The starting design is a nanobody that sits against a PqqD family protein from Rothia kristinae, mainly through its CDR3 loop. All structures and binding effects described here are computed predictions, with no experimental measurement behind them.

Target sequence: MSTEHASEEVPLPPFRVSPRTAWVDSRAQAQLCYVARPPEVGPQTLTGPGRALWLSWADGEPFDAGVRRLAREYGAPVQTVAADAEALARQLLDLGLLEPLGEPEMPGRD

Starting nanobody: QLQLVESGGGLVQAGGSMRLSCAASGTILFSLMGWHRQAPGKQRELVARIFGDDIYYDDSVKGRFTISRDNTKNTVYLQMNSLKVEDTAVYYCAAFSLFSVYPSLNDFQYWGQGTQVTVSS

Folding the sequences together gives this model.
């Protein structure tokens, strides 16, 4: 019997592009970025703002910096872009295309 | 969750014009927006799609239909001119966020409930 709880806000962890992720940025006319993590995750497509964020994170740009730059480029509220960027990051983390930066070691129980 | 509500459908004579509206419950600035239609007994088909300046039309409607958007009102429009009996269908507004990964650009995430367009001869 499952019970639905009011969820706590879960902070977005610090993250990086997984070293297991294979990706290419097509500079052809469509400007698509293809990302995959074989064999579990086949090729996925990113374009527009999603592609821009992927490239930003792959280059190591801080999350907030990328969000502010996109907000300025599109003339959009920073908070709206931040919410959308967070949703994308969570999707990519769930797929394992991004990974959390080193998890803390469990403390010794001794 | 983006909610989409279509309006503007109804009865029109062949050769006439009609404008459909799709009001979104939130920003559509980062969404690929589309109009689909489904005629009785037929599969749903993409009619038009818009993101920024990137616009697509099905060959059956090119030159007659125009998709547009107003980002400040979070509304997408479909202007339909030179209507034909074959355009009779339920028209659906659809959206896809470009802050996502996806296997295909045609896999729309959010759908309205549709508005009936009937073109009489």
């Amino acid at each position: 019997m499952s019970t639905e709880h009011a969820s706590e806000e879960v902070p977005l962890p610090p993250f990086r592009v997984s070293p297991r992720t294979a990706w290419v940025d097509s500079r052809a006319q469509a400007q698509l970025c293809y990302v995959a993590r074989p064999p579990e995750v086949g090729p996925q497509t990113l374009t527009g703002p999603g592609r821009a964020l992927w490239l930003s994170w792959a280059d190591g740009e801080p999350f907030d910096a990328g969000v502010r730059r996109l907000a300025r480029e599109y003339g959009a509220p920073v908070q709206t872009v931040a919410a959308d960027a967070e949703a994308l990051a969570r999707q990519l983390l769930d797929l394992g295309l991004l990974e959390p930066l080193g998890e803390p070691e469990m403390p010794g129980r001794d | 969750q983006l909610q989409l509500v279509e309006s503007g459908g109804g009865l029109v004579q062949a050769g006439g014009s009609m404008r459909l509206s799709c009001a979104a419950s939130g920003t559509i600035l980062f969404s690929l927006m589309g109009w689909h239609r489904q005629a009785p007994g037929k599969q749903r088909e993409l009619v038009a799609r818009i993101f920024g300046d990137d616009i697509y039309y099905d060959d059956s409607v090119k030159g007659r239909f125009t998709i547009s958007r107003d980002n400040t009102k979070n509304t997408v429009y479909l202007q339909m001119n030179s209507l034909k009996v074959e355009d009779t269908a339920v028209y659906y507004c659809a959206a896809f966020s470009l802050f996502s990964v996806y296997p295909s650009l045609n896999d729309f995430q959010y759908w309205g409930q549709g508005t009936q367009v009937t073109v009489s001869s």

Residues are numbered sequentially along each chain, not by an antibody scheme. In CDR3, Leu98 and Tyr102 form backbone hydrogen bonds with the target, while Phe99 and Val101 rest on largely nonpolar parts of its helices and a neighboring strand. From CDR1, Phe30 lies against target Pro49, Tyr74, Ala76 and Val81. This design is the first current lead.

## Variant 1: position 102

The first edit puts proline in place of Tyr102, which lies against target Thr45 and shares a backbone hydrogen bond with it. Predicted affinity decreases sharply, and no reliable binding pose emerges. Proline lacks an amide hydrogen and restricts the backbone, so it probably disrupts pairing with the target strand.

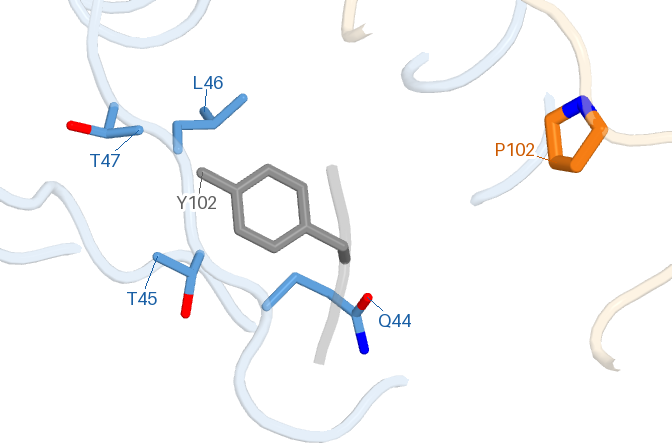
Proline (orange) in place of Tyr102 (gray), overlaid on the earlier pose, with target Gln44, Thr45, Leu46 and Thr47 in blue. Throughout, dashed lines are the polar contacts of just the one model drawn; the description keeps to bonds found in a majority of the models.

## Variant 2: position 99

This variant has aspartate in place of Phe99, whose ring contacts target Pro49, Leu53, Leu70 and Asp84. It scores far below the current lead and cannot be placed on the target with confidence. A short, charged side chain would leave this mostly hydrophobic pocket unfilled and could repel target Asp84.

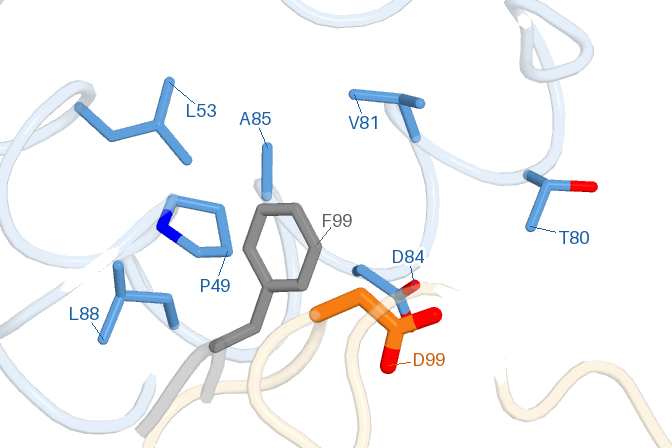
Aspartate in place of Phe99, overlaid on the earlier pose, with target residues including Pro49, Leu53 and Asp84.

## Variant 3: position 98

Binder Leu98 rests on target Pro49 and hydrogen-bonds, backbone to backbone, with target Gly50. Lysine in place of Leu98 is predicted to destabilize the complex greatly. The pose becomes uncertain. Lysine could in principle make the same backbone bond, so the likelier problem is a charge where leucine offers nonpolar packing.

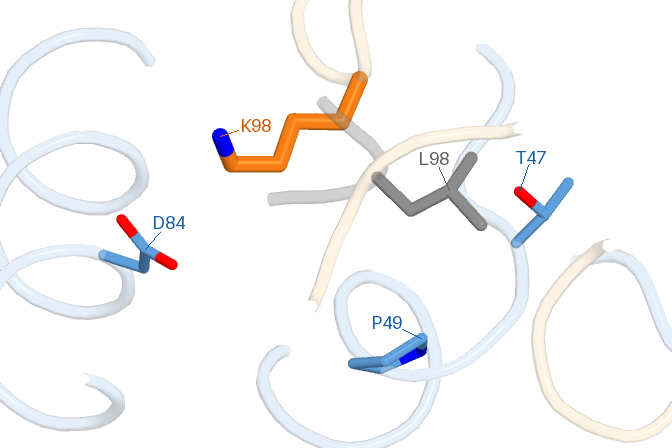
Lysine in place of Leu98, with target Thr47, Pro49 and Asp84.

## Variant 4: position 99

Tyrosine in place of Phe99 adds a hydroxyl to the ring that meets target Pro49, Leu53, Leu70 and Asp84. Predicted affinity decreases steeply, and the model settles on no dependable pose. Aromatic character alone is apparently insufficient: the pocket may lack room or a hydrogen-bond partner for the hydroxyl.

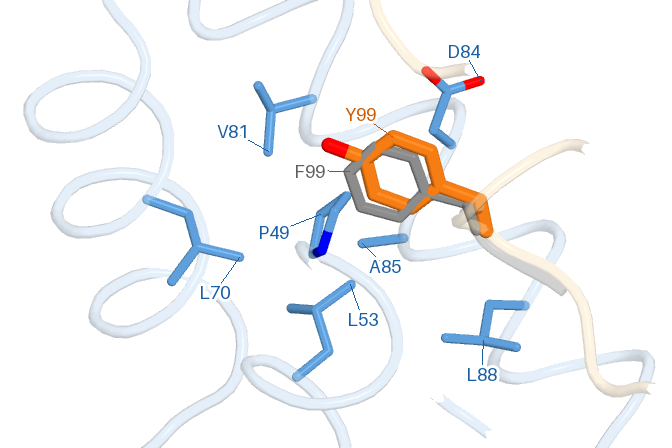
Tyrosine in place of Phe99, with target residues including Pro49, Leu53, Leu70 and Asp84.

## Variant 5: position 102

Here the edit is arginine in place of Tyr102, the residue that pairs with and leans on target Thr45. The variant scores above the current lead and replaces it. Arg102 keeps the backbone pairing, and the tyrosine's packing gives way to another hydrogen bond with Thr45 that involves backbone. This suggests that hydrogen bonding along the strand matters more here than an aromatic ring.

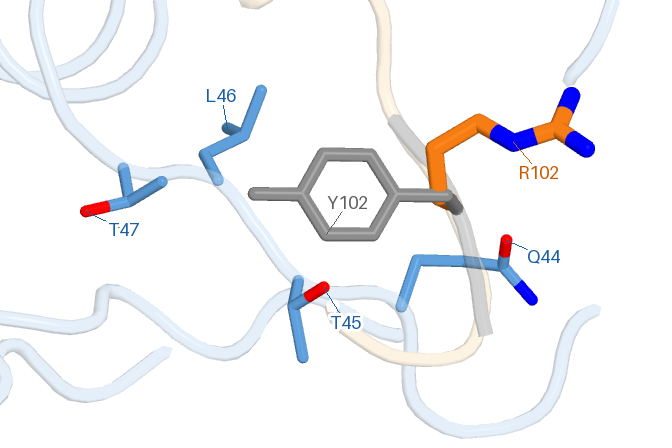
Arginine in place of Tyr102, with target Gln44, Thr45, Leu46 and Thr47.

## Variant 6: position 105

In the current lead, binder Leu105 contacts target Leu32 and Thr47. With phenylalanine in place of Leu105, predicted affinity decreases. The ring still reaches target Leu32 but loses Thr47, perhaps because a larger, flat side chain follows this surface less well than leucine does.

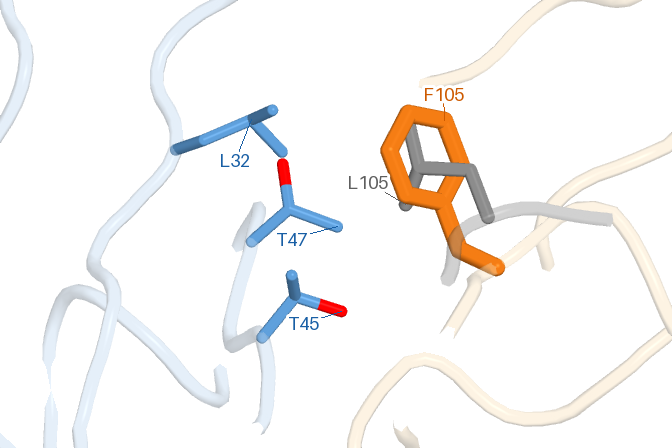
Phenylalanine in place of Leu105, with target Leu32, Thr45 and Thr47.

## Variant 7: position 105

Aspartate in place of Leu105 brings a negative charge to the position touching target Leu32 and Thr47. This variant scores far below the current lead. Asp105 makes no lasting target contact, and binder Val101 loses its packing against target Leu92. The carboxylate probably prefers water to this patch, and its withdrawal may loosen the rest of the loop.

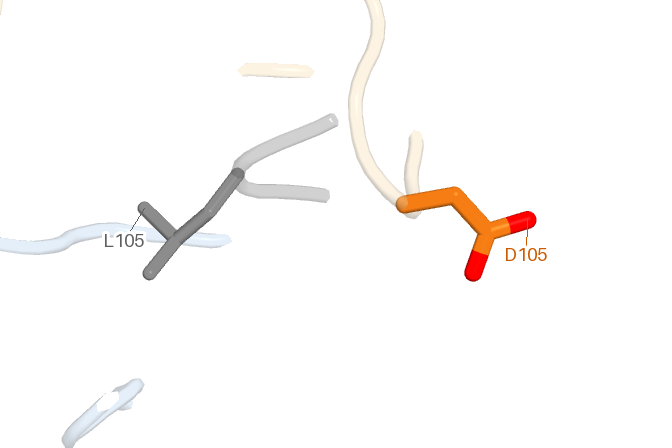
Aspartate in place of Leu105, with the earlier binder overlaid on the new pose and no target residue near enough to draw.

## Variant 8: position 102

The next edit puts histidine in place of Arg102, which hydrogen-bonds with target Thr45. Predicted affinity is essentially unchanged, and the current lead keeps arginine. His102 preserves the same bonds. Target Thr45 gains a hydrogen bond with binder Pro103 and packing from Leu105, while binder Phe99 loses contact with target Ala85. The tie fits a position that works largely through its backbone.

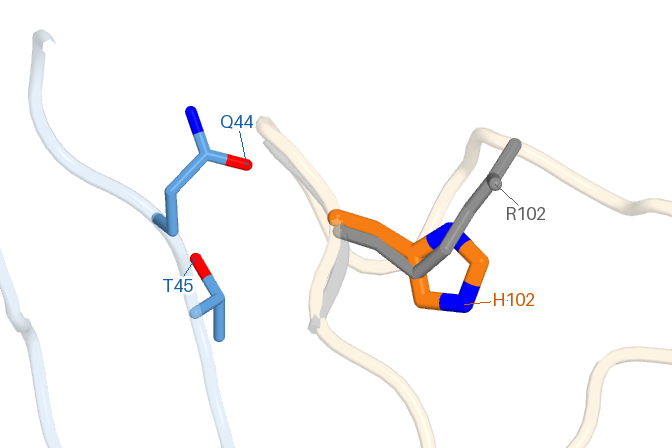
Histidine in place of Arg102, with target Gln44 and Thr45.

## Variant 9: position 30

In CDR1, binder Phe30 spans target Pro49, Tyr74, Ala76 and Val81. Isoleucine in place of Phe30 is predicted to destabilize the complex severely, leaving no trustworthy pose. Isoleucine is also hydrophobic, but its shorter, branched side chain probably cannot cover the patch as the ring does.

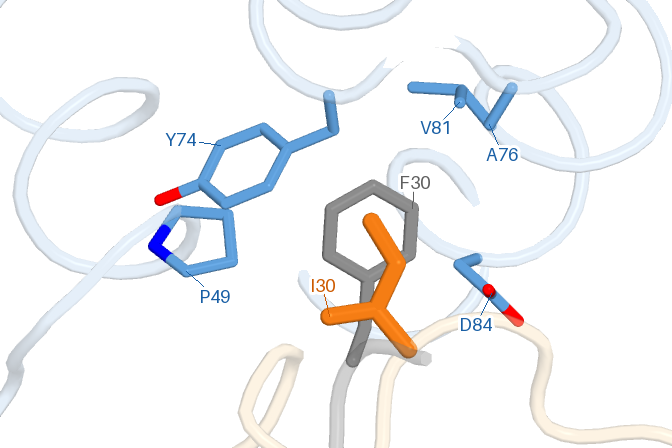
Isoleucine in place of Phe30, with target Pro49, Tyr74, Ala76, Val81 and Asp84.

## Variant 10: position 103

This variant carries arginine in place of Pro103, which only grazes target Pro43, Gln44 and Thr45. Predicted affinity increases, and Arg103 joins Arg102 in the current lead. Arginine brushes the same residues just as lightly, so the contacts do not explain the gain. A freer backbone or attraction to the target's overall negative charge may contribute.

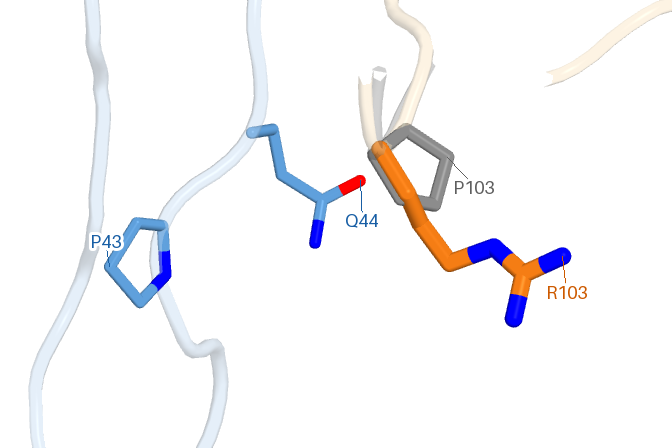
Arginine in place of Pro103, with target Pro43 and Gln44.

## Variant 11: position 100

Binder Ser100 makes only faint contact with target Thr45, Leu46, Leu88 and Gln91. With methionine in place of Ser100, the variant scores below the current lead. Met100 packs against target Gln91, and Leu105 gains target Thr45. However, Phe99 loses target Val81, Val101 loses target Leu92, and Arg102 loses a hydrogen bond to target Thr45. The added bulk seems to displace its neighbors.

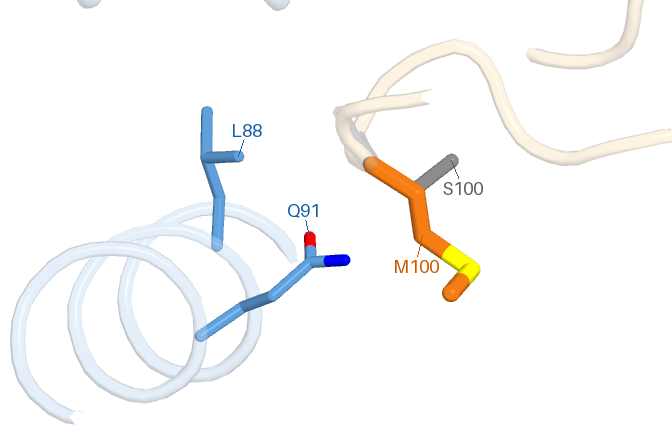
Methionine in place of Ser100, with target Leu88 and Gln91.

## Variant 12: position 100

Arginine in place of Ser100 sets a long, charged side chain where serine skims target Thr45, Leu46, Leu88 and Gln91. Predicted affinity decreases. Arg100 meets target Gln91 and Phe30 picks up target Pro49, but binder Phe99, Val101 and Leu105 lose target Val81, Leu92 and Leu32, respectively. The resemblance to methionine points to size, more than charge, as the likely cause.

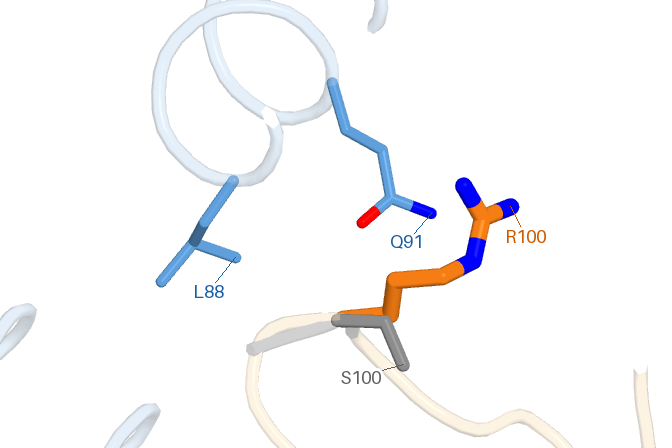
Arginine in place of Ser100, with target Leu88 and Gln91.

## Variant 13: position 104

The edit is arginine in place of Ser104, a residue in glancing contact with target Thr45. It is predicted to destabilize the complex. Arg104 finds no consistent partner, and Leu105 loses target Thr47, although binder Leu29 and Phe30 gain target Tyr74 and Pro49, respectively. The long side chain may unsettle this end of CDR3.

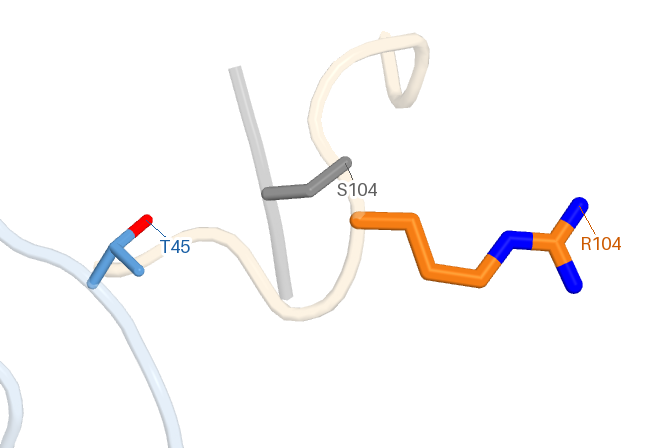
Arginine in place of Ser104, with target Thr45.

## Variant 14: position 105

Valine in place of Leu105 shortens the side chain lying against target Leu32 and Thr47. The variant scores below the current lead. Val105 has no persistent target contact, while Phe99 loses target Val81 and Val101 loses target Leu92. Valine is probably too short, so leucine appears to offer the best combination of reach, shape and nonpolar character among the residues tried.

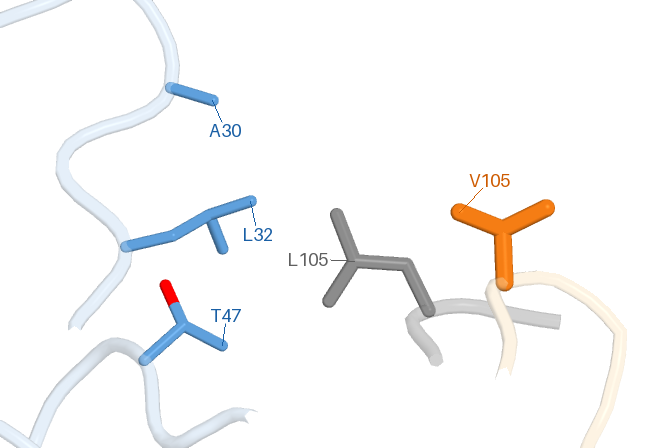
Valine in place of Leu105, with target Ala30, Leu32 and Thr47.

## Variant 15: position 99

Binder Phe99 now contacts target Pro49, Leu53, Leu70, Val81 and Asp84. With asparagine in place of Phe99, predicted affinity decreases greatly, and no pose is convincing. Asparagine is neutral, so charge cannot be the only difficulty at this position. Like aspartate and tyrosine, it brings a polar group to a pocket that appears to favor plain hydrocarbon.

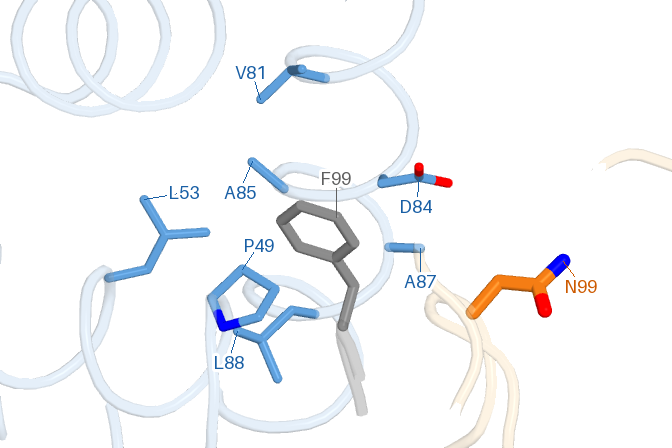
Asparagine in place of Phe99, overlaid on the earlier pose, with target residues including Pro49, Leu53, Val81 and Asp84.

## Variant 16: position 32

This variant has methionine in place of Leu32 in the binder's CDR1, a residue with no regular target contact. It scores above the current lead and is carried forward. Met32 also stays off the target, but nearby Phe30 regains target Pro49, a contact that comes and goes among these designs. Methionine may help position CDR1, though the contacts alone do not establish this.

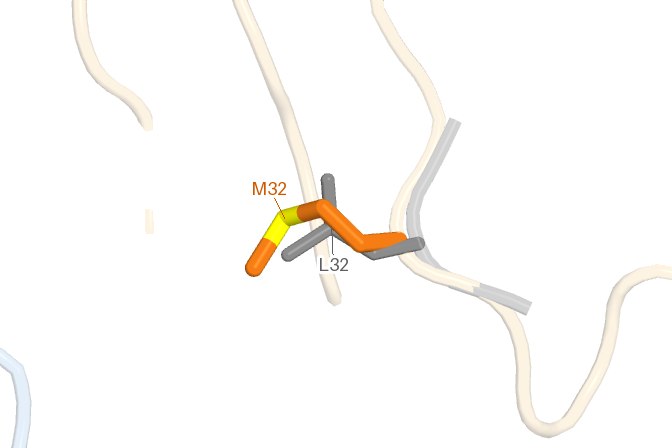
Methionine in place of binder Leu32, with no target residue near enough to draw.

## The final design and the target's preferences

The best design is variant 16, which combines methionine in place of Leu32, arginine in place of Tyr102 and arginine in place of Pro103. It scores far above the starting design. Its interface is predicted with confidence and also includes Phe51 of CDR2, lying against target Pro49 and Tyr74.

Final nanobody: QLQLVESGGGLVQAGGSMRLSCAASGTILFSMMGWHRQAPGKQRELVARIFGDDIYYDDSVKGRFTISRDNTKNTVYLQMNSLKVEDTAVYYCAAFSLFSVRRSLNDFQYWGQGTQVTVSS

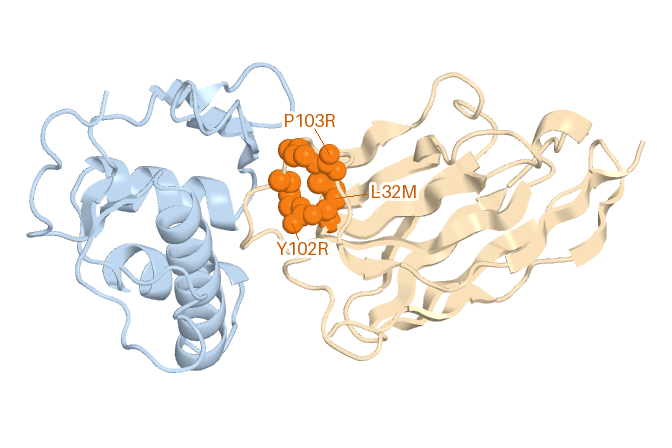
The whole final complex, with the target pale blue, the binder pale orange and the side chains that differ from the start as orange spheres.

The predictions favor a binder that surrounds target Pro49 with nonpolar side chains: phenylalanine at positions 30 and 99 and leucine at 98. Binder Phe51 and Val101 also carry the interface, the latter contacting target Gln44, Leu46, Gln91 and Leu92, although neither is varied here. Along the target strand, the predictions favor a residue at 102 that pairs with the Thr45 backbone, with arginine and histidine about equal, and leucine at 105 to reach target Leu32 and Thr47. Arginine at 103 and methionine at binder position 32 help with little or no direct contact.

The same predictions argue against polar groups at 99, lysine at 98, isoleucine at 30 and proline at 102. They also disfavor a shorter, bulkier or acidic residue at 105, and long side chains at 100 and 104, where the small serines seem to let their neighbors stay seated on the target.